Interviewer: Which surface of dynein light chain does this nanobody cover? Here are the sequences, each numbered straight along its chain rather than by an antibody scheme.

Target: MDPDGLGKSDDMTDRKAVIKNADMSEDMQQDAVDCATQAMEKYNIEKDIAAYIKKEFDKKYNPTWHCIVGRNFGSYVTHETKHFIYFYLGQVAILLFKSG

Starting binder: QVQLQESGGGLVQAGGSLRLSCTTSGFTISSYSLSWFRQAPGEEREFVGAILGGSGNTYYADSVKGRFTISRDNAKNTFYLQMNSLKTEDTAVYYCAAGRRNYVVVDRRSFYDYWGQGTQVTVSS

Predicted starting complex, target first:
Amino acid sequence: MDPDGLGKSDDMTDRKAVIKNADMSEDMQQDAVDCATQAMEKYNIEKDIAAYIKKEFDKKYNPTWHCIVGRNFGSYVTHETKHFIYFYLGQVAILLFKSG
Amino acid sequence: QVQLQESGGGLVQAGGSLRLSCTTSGFTISSYSLSWFRQAPGEEREFVGAILGGSGNTYYADSVKGRFTISRDNAKNTFYLQMNSLKTEDTAVYYCAAGRRNYVVVDRRSFYDYWGQGTQVTVSS
């Protein structure tokens, strides 16, 4: 952890992705990481990143998607089959799924 | 048509050094991320390191950080893996791969459209 303990700009600009769990087609997984990369280029605030990703997936893959972006969170969700991904981009965790 | 060809593999004693090359054709290498993966017998393929196309930023697995260095020569369409302080645990087939220009994925092959055929590195004690 860097000296300030926050995982600062290096973590936000780190382009190393790890797919922790996916129930999602390979093309859609690629779109999710592409979209998250674009979101993090545009926005610094986690809720704005999440909103961007959710809105793009609603447009391309139809409502209703949900997205959570953060560094340390628990989650327990129900999702449509083949519409769930949980991945890290740098130190930021991204949960994206369709429900509704 | 994109093609990747590794070279420079061989037998080396522990503590030694070796440089692998990945010569590319059919693309401009700054348009891709270029990654090295390796696979030991009976093991899954693992990420070694990468260089992003535009930025030139490099990333390394913890197991090789400080010992391995990735560089590129855009004029020669070649990127390199310099391996120093080699250990027997580094014995593997080493592959180069090309994927998305602006990020690297360490645990999914499907994110890489093009792969080389591999070059064997054997580190003897």
């Amino acid at each position: 952890m860097d000296p300030d303990g926050l995982g600062k700009s290096d973590d936000m600009t780190d382009r190393k992705a790890v797919i922790k769990n996916a129930d999602m087609s390979e093309d859609m997984q690629q779109d999710a990481v592409d979209c998250a990369t674009q979101a993090m280029e545009k926005y610094n605030i986690e809720k704005d990143i999440a909103a961007y990703i959710k809105k793009e997936f609603d447009k391309k893959y139809n409502p209703t998607w949900h997205c959570i972006v953060g560094r340390n969170f628990g989650s327990y969700v129900t999702h449509e089959t083949k519409h769930f991904i949980y991945f890290y981009l740098g130190q930021v965790a991204i949960l994206l799924f369709k429900s509704g | 048509q994109v093609q990747l060809q590794e070279s420079g593999g061989g037998l080396v004693q522990a503590g030694g050094s070796l440089r692998l090359s990945c010569t590319t054709s059919g693309f401009t290498i700054s348009s891709y991320s270029l990654s090295w993966f390796r696979q030991a017998p009976g093991e899954e393929r693992e990420f070694v390191g990468a260089i992003l196309g535009g930025s030139g930023n490099t990333y390394y697995a913890d197991s090789v950080k400080g010992r391995f260095t990735i560089s590129r020569d855009n004029a020669k369409n070649t990127f390199y893996l310099q391996m120093n302080s080699l250990k027997t645990e580094d014995t593997a087939v080493y592959y180069c791969a090309a994927g998305r220009r602006n990020y690297v994925v360490v645990d999914r092959r499907s994110f890489y459209d093009y792969w080389g055929q591999g070059t064997q590195v054997t580190v003897s004690s």

Designer: It covers the target's loop around R15, the strand from A17 to I19, and a helix face from E26 to T37. The binder's CDR2 meets the loop, while CDR3 follows the strand and reaches the helix. Every structure and binding effect described here is predicted by computation, not measured.

Interviewer: We compare each mutant with the reference, the best design so far. The binder's Y103, in CDR3, rests against target R15, V33, D34 and T37 and hydrogen-bonds to D34. Say whether Y103E raises predicted binding.

Designer: It doesn't; it lowers it sharply, and no reliable complex emerges. Glutamate probably fails to replace the ring's packing and is repelled by D34.

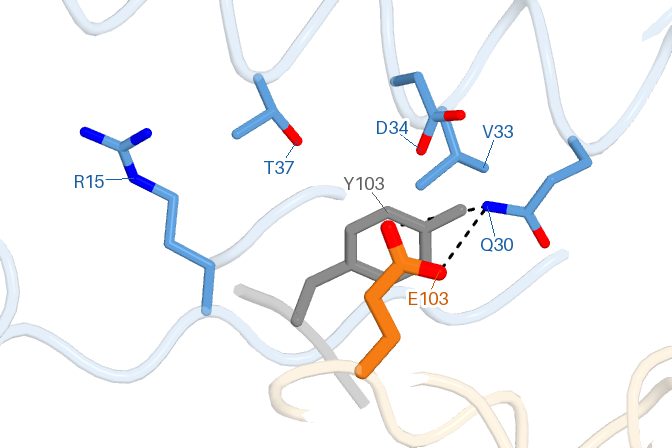
Y103E beside target R15, V33, D34 and T37, with the old side chain gray, the new one orange and target residues blue. Dashes in these pictures mark polar contacts in a single prediction; the text goes by what most predictions agree on, which may be fewer bonds.

Interviewer: The binder's G54, in CDR2, has no lasting contact with the target. Is G54R predicted to bind worse than the reference?

Designer: Yes, worse, although the arginine forms a salt bridge with target E41. Binder Y59 also reaches target K16, and binder S110 hydrogen-bonds to target E26. These gains don't explain the decline.

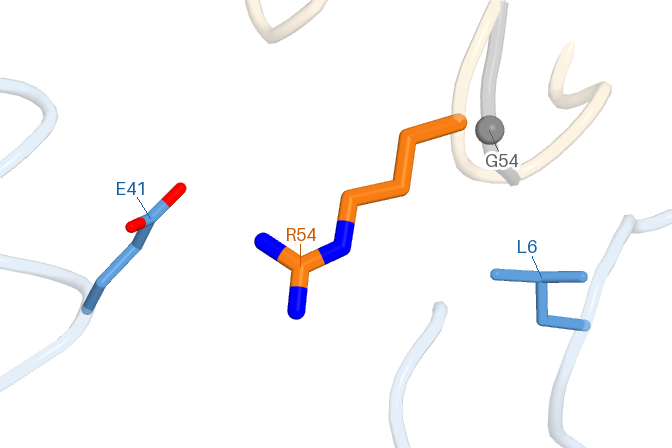
G54R near target L6 and E41, with the old binder overlaid on the new pose.

Interviewer: Also in CDR2, Y59 lies against target D14 and R15 and hydrogen-bonds to the R15 backbone. After Y59N, is the binder expected to attach better?

Designer: No, less well. Asparagine loses those contacts and touches target M12 instead. It is probably too short to span the gap as tyrosine does.

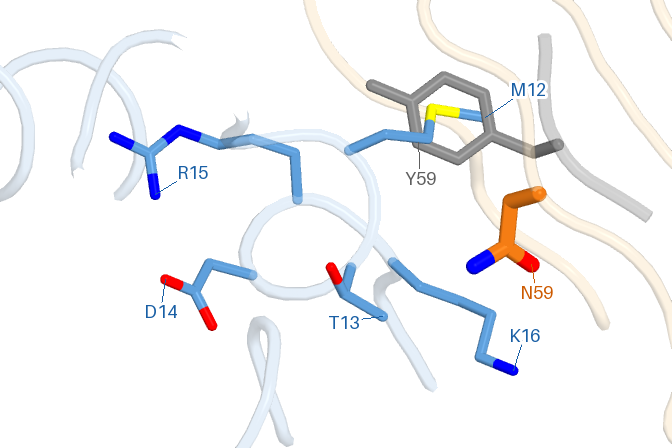
Y59N with target residues M12 through K16.

Interviewer: F111, in CDR3, nestles among target I19, Q29, Q30 and V33. Does F111S raise computed binding?

Designer: It doesn't; it lowers it greatly, leaving the binder's placement uncertain. A small, polar serine presumably cannot fill the space the ring occupies between strand and helix.

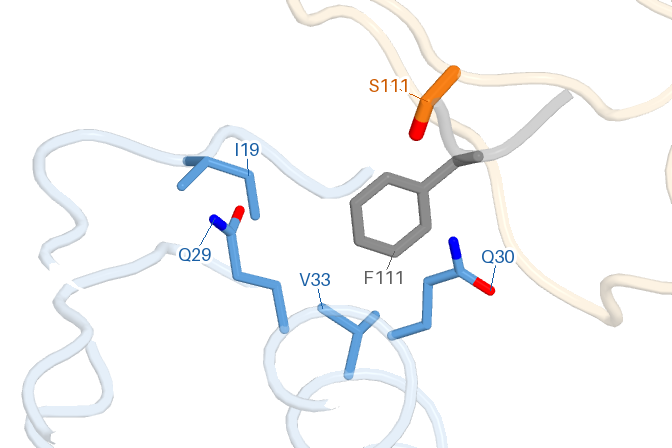
F111S overlaid on the earlier pose, among target I19, Q29, Q30 and V33.

Interviewer: Take L52W/N102Y/Y103R. In CDR2, L52 touches target R15; in CDR3, N102 grazes target R15, T37 and E41, and Y103 spans R15 and the helix. Is this mutant's predicted binding worse?

Designer: Yes, far worse, with no dependable pose. Losing Y103 is a plausible cause, but the substitutions cannot be separated here.

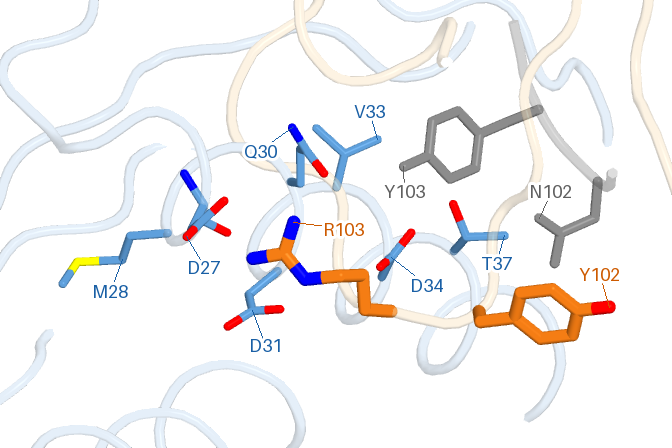
Y103R and N102Y overlaid on the earlier pose, near target Q30, V33, D34 and T37.

Interviewer: L52W/N102W/V106E changes L52 and N102 again, plus CDR3's V106, which contacts target K16 and V18 and pairs backbones with A17. Does the modelled binder attach better?

Designer: No, about as before, so the reference stays. The pose shifts: W52 lies along target D14 to K16 and bonds to the R15 backbone, W102 meets target T37, and E106 only brushes target K16 and A17. Other CDR2 residues gain hydrogen bonds to the loop, while binder Y59, Y103 and V104 give up some contacts. Gains and losses may cancel.

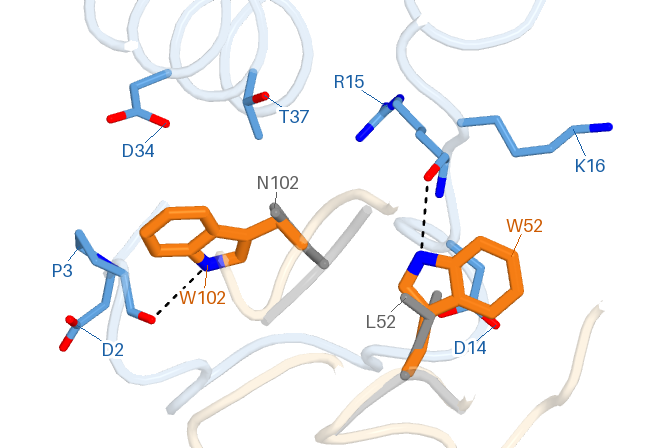
N102W and L52W near target D14, R15, K16 and T37, with the old binder overlaid on the new pose.

Interviewer: L52F/Y103N/F111L alters the leucine beside target R15 and both rings on the helix. Say whether it raises predicted binding.

Designer: It doesn't; it lowers it steeply, and no clear pose remains. Removing both rings probably strips away too much packing, though each substitution's share is unknown.

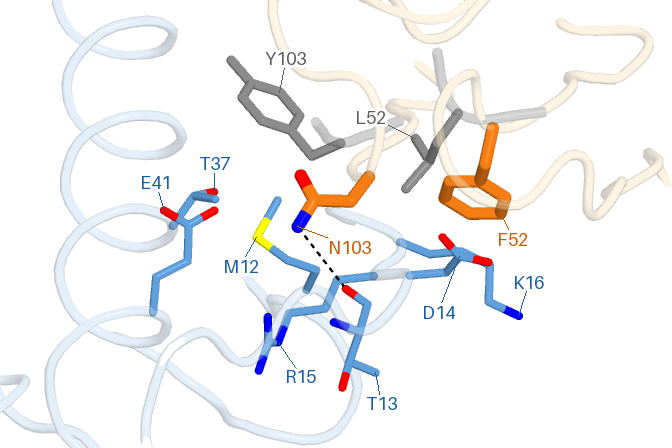
Y103N and L52F with target M12 through K16, T37 and E41.

Interviewer: R100, in CDR3, hydrogen-bonds to target Q30 and forms a salt bridge with D34. Is R100K computed to bind worse than the reference?

Designer: No, it's better, and it becomes the reference. Lysine keeps the D34 salt bridge and drops the Q30 bond. Its smaller charged tip may fit more easily, though the contacts alone don't account for the gain.

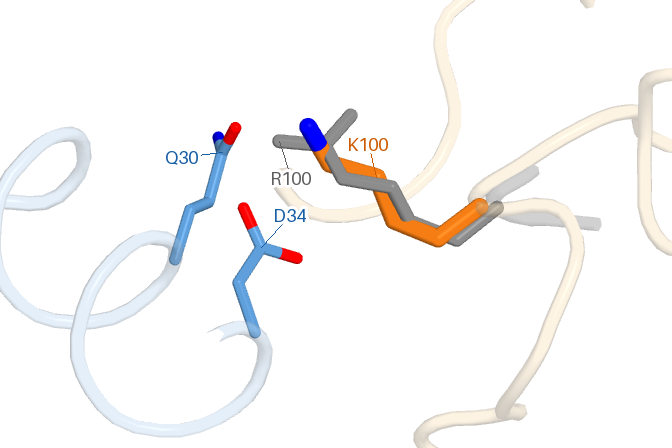
R100K beside target Q30 and D34.

Interviewer: Now N102G/D107N/R108G, all in CDR3. N102 skims target R15 and T37, D107 touches target V18, and R108 touches target I19; both of the latter bond to the I19 backbone. Is the binder predicted to attach better afterward?

Designer: Yes, better, and these substitutions join R100K in the reference. N107 keeps the backbone bond and leans on I19, G102 remains peripheral, and G108 has no persistent contact. Binder Y59 lets go of target D14. The glycines may let CDR3 settle differently, but no substitution can take the credit alone.

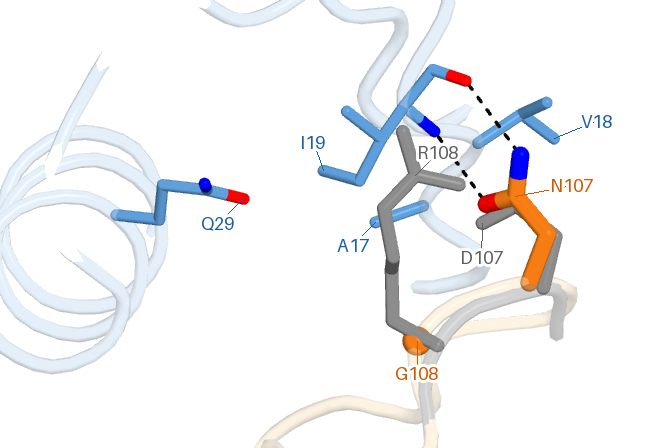
D107N and R108G near target A17, V18, I19 and Q29.

Interviewer: Binder Y103 still sits against target R15, V33, D34 and T37. Does Y103P raise modelled binding?

Designer: It doesn't; it lowers it drastically, with no trustworthy pose. Proline removes the aromatic ring and its bond to D34, and may also distort CDR3.

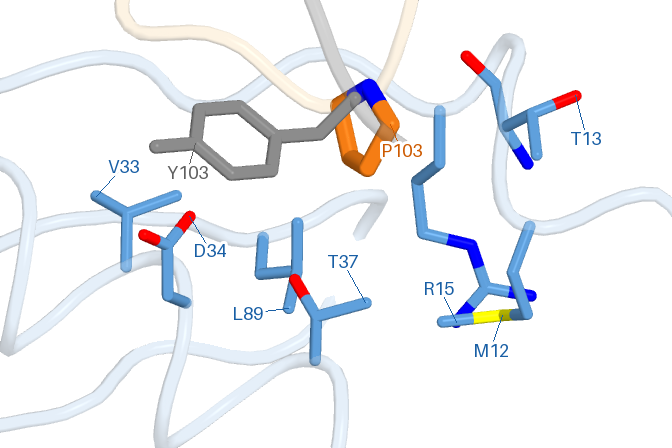
Y103P with target R15, V33, D34 and T37.

Interviewer: Consider Y59D/G102L/Y103V. Binder Y59 now contacts target R15 and K16, G102 grazes R15 and T37, and Y103 holds its place on the helix. Is this mutant expected to bind worse?

Designer: Yes, much worse, and its position is unresolved. Losing both tyrosines probably weakens the hold on loop and helix together.

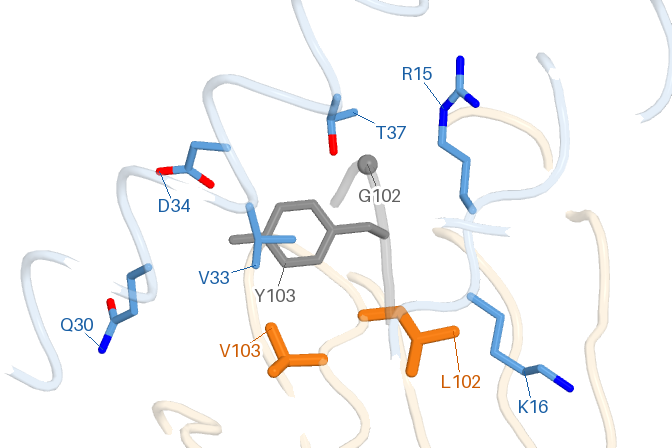
Y103V and G102L overlaid on the earlier pose, near target R15, V33, D34 and T37.

Interviewer: Binder N107 touches target I19 and bonds to its backbone. Could you say whether, after the reversal N107D, the binder is predicted to attach better?

Designer: No, far less well. Aspartate keeps both interactions, but binder V105 loses contact with I19, and binder Y59 trades packing against target R15 for D14. A negative charge may be costly against this strand, particularly without the neighbouring R108 of the starting binder.

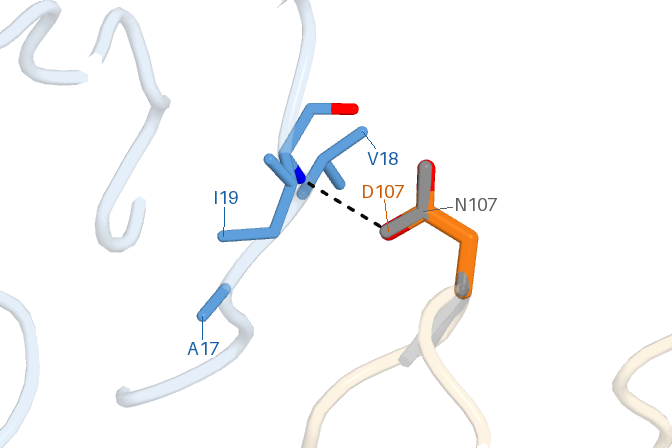
N107D alongside target A17, V18 and I19.

Interviewer: Y103F/V105F/N107W removes the hydroxyl that bonds to target D34 and enlarges CDR3 residues touching target I19. Say whether it raises computed binding.

Designer: It doesn't; it lowers it severely, and no convincing complex forms. Crowding near I19, the missing hydroxyl, or both could be responsible.

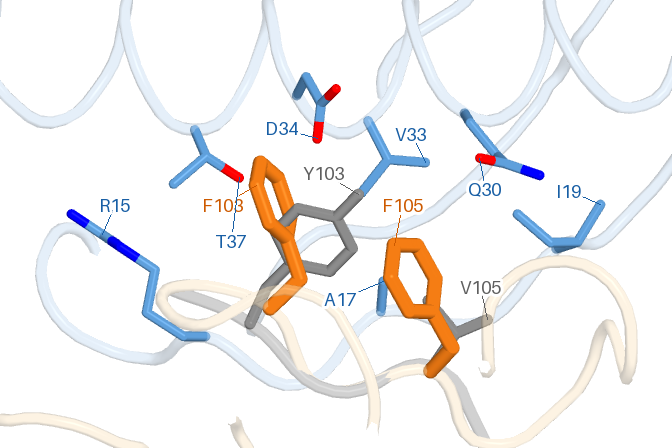
Y103F and V105F overlaid on the earlier pose, near target R15, I19, V33 and D34.

Interviewer: V104, in CDR3, pairs its backbone with target R15 and A17 and rests against K16. Is V104D worse in predicted binding?

Designer: Yes, far worse, without a settled pose. Valine favors an extended backbone, so aspartate may upset the strand pairing, besides bringing a charge into the interface.

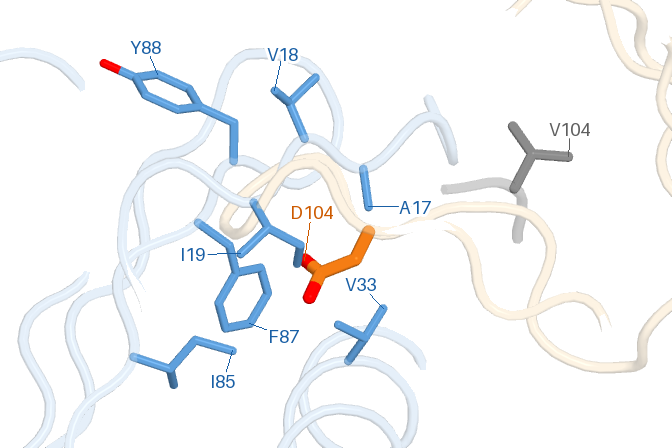
V104D overlaid on the earlier pose, near target A17, V18, I19 and V33.

Interviewer: In G99D/Y103F/N107D, CDR3's G99 has no regular target contact, while Y103 bonds to target D34 and N107 to target I19. Does the modelled binder attach better?

Designer: No, much less well, and it cannot be placed reliably. N107D is damaging by itself and might suffice, so this says little about the tyrosine's hydroxyl.

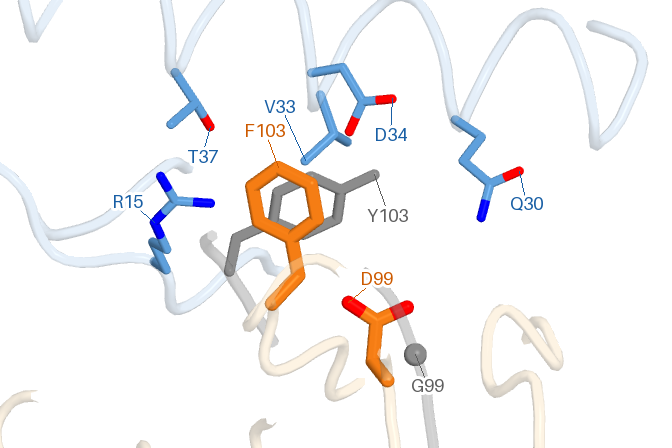
Y103F and G99D with target R15, Q30, V33, D34 and T37.

Interviewer: L52F/V106L/N107H changes binder residues touching target R15, K16 with V18, and I19, respectively. Does it raise predicted binding?

Designer: It doesn't; it lowers it greatly, with no credible arrangement. Larger side chains may disturb the fit along the strand, but their effects aren't isolated.

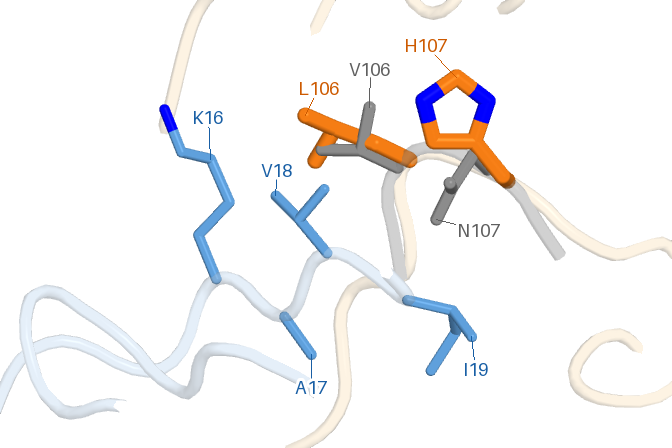
V106L and N107H overlaid on the earlier pose, beside target K16 through I19.

Interviewer: Y59F/G102R/Y103L replaces the binder's tyrosines bonded to target R15 and D34, and the glycine skimming R15 and T37. Is this mutant computed to bind worse?

Designer: Yes, far worse. F59 keeps only target K16, L103 keeps target R15 and V33, and R102 meets target T13 and pairs backbones with R15. CDR2 gains bonds to target D14, but binder V104 and V105 lose packing. The new loop contacts seemingly cannot repay the losses on helix and strand.

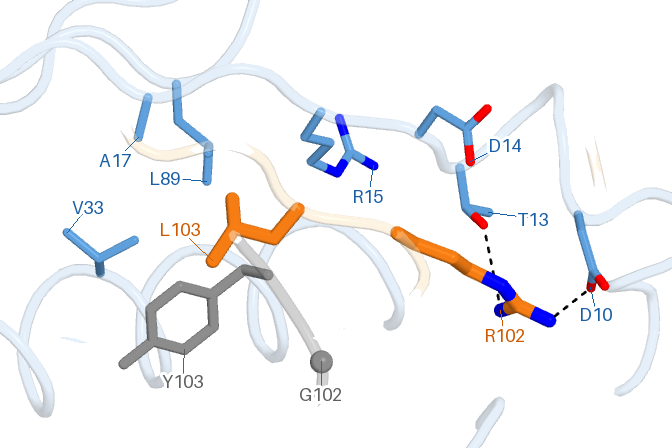
Y103L and G102R near target T13, D14, R15 and V33.

Interviewer: Binder V105 rests against target I19. After V105I, is the binder expected to attach better?

Designer: No, far less well, and no well-defined pose survives. There may be no room for even one more carbon, though no contacts confirm that.

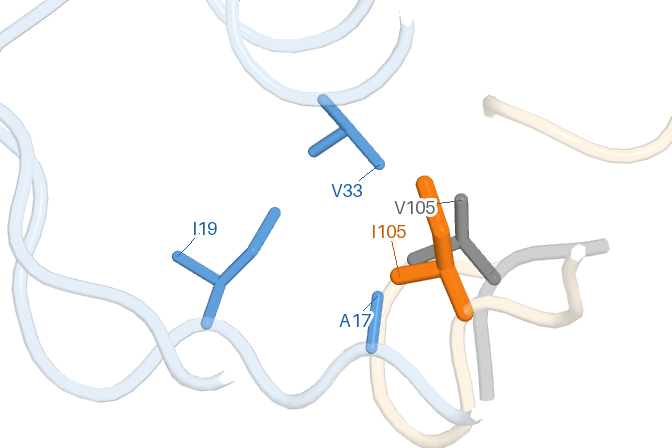
V105I with target A17, I19 and V33.

Interviewer: Which design comes out best overall?

Designer: The one carrying R100K/N102G/D107N/R108G. It is predicted to bind far better than the start, with a confidently modelled interface.

Final binder: QVQLQESGGGLVQAGGSLRLSCTTSGFTISSYSLSWFRQAPGEEREFVGAILGGSGNTYYADSVKGRFTISRDNAKNTFYLQMNSLKTEDTAVYYCAAGKRGYVVVNGRSFYDYWGQGTQVTVSS

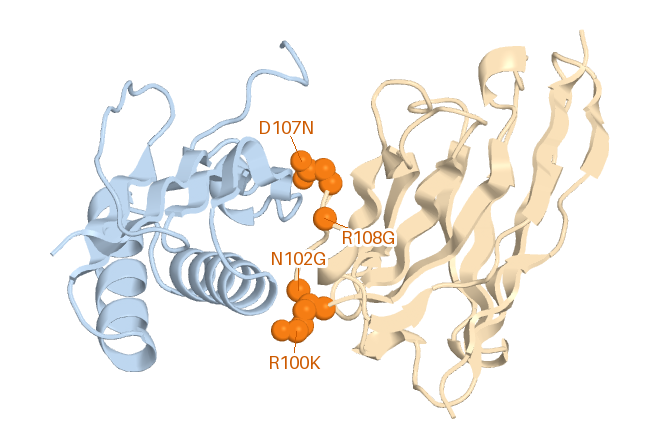
The whole final complex, with the target pale blue, the binder pale orange and side chains that differ from the start as orange spheres.

Interviewer: What does this target want from a binder?

Designer: The predictions favor a CDR3 that pairs backbones with target R15 and A17, with compact valines at binder positions 104 to 106 and a neutral asparagine at 107 against target I19. On the helix, they favor aromatic rings at binder 103 and 111, with Y103 and a lysine at 100 both engaging target D34. In CDR2, tyrosine at 59 suits the target's loop. Glycines at binder 102 and 108 are accommodated, though their separate value is unknown.

They disfavor negative charge at binder 103, 104 or 107, loss of the interface rings, and extra bulk at 105. Added contacts around the edge, even a salt bridge, need not improve predicted binding, so preserve the close fit along the strand and helix first.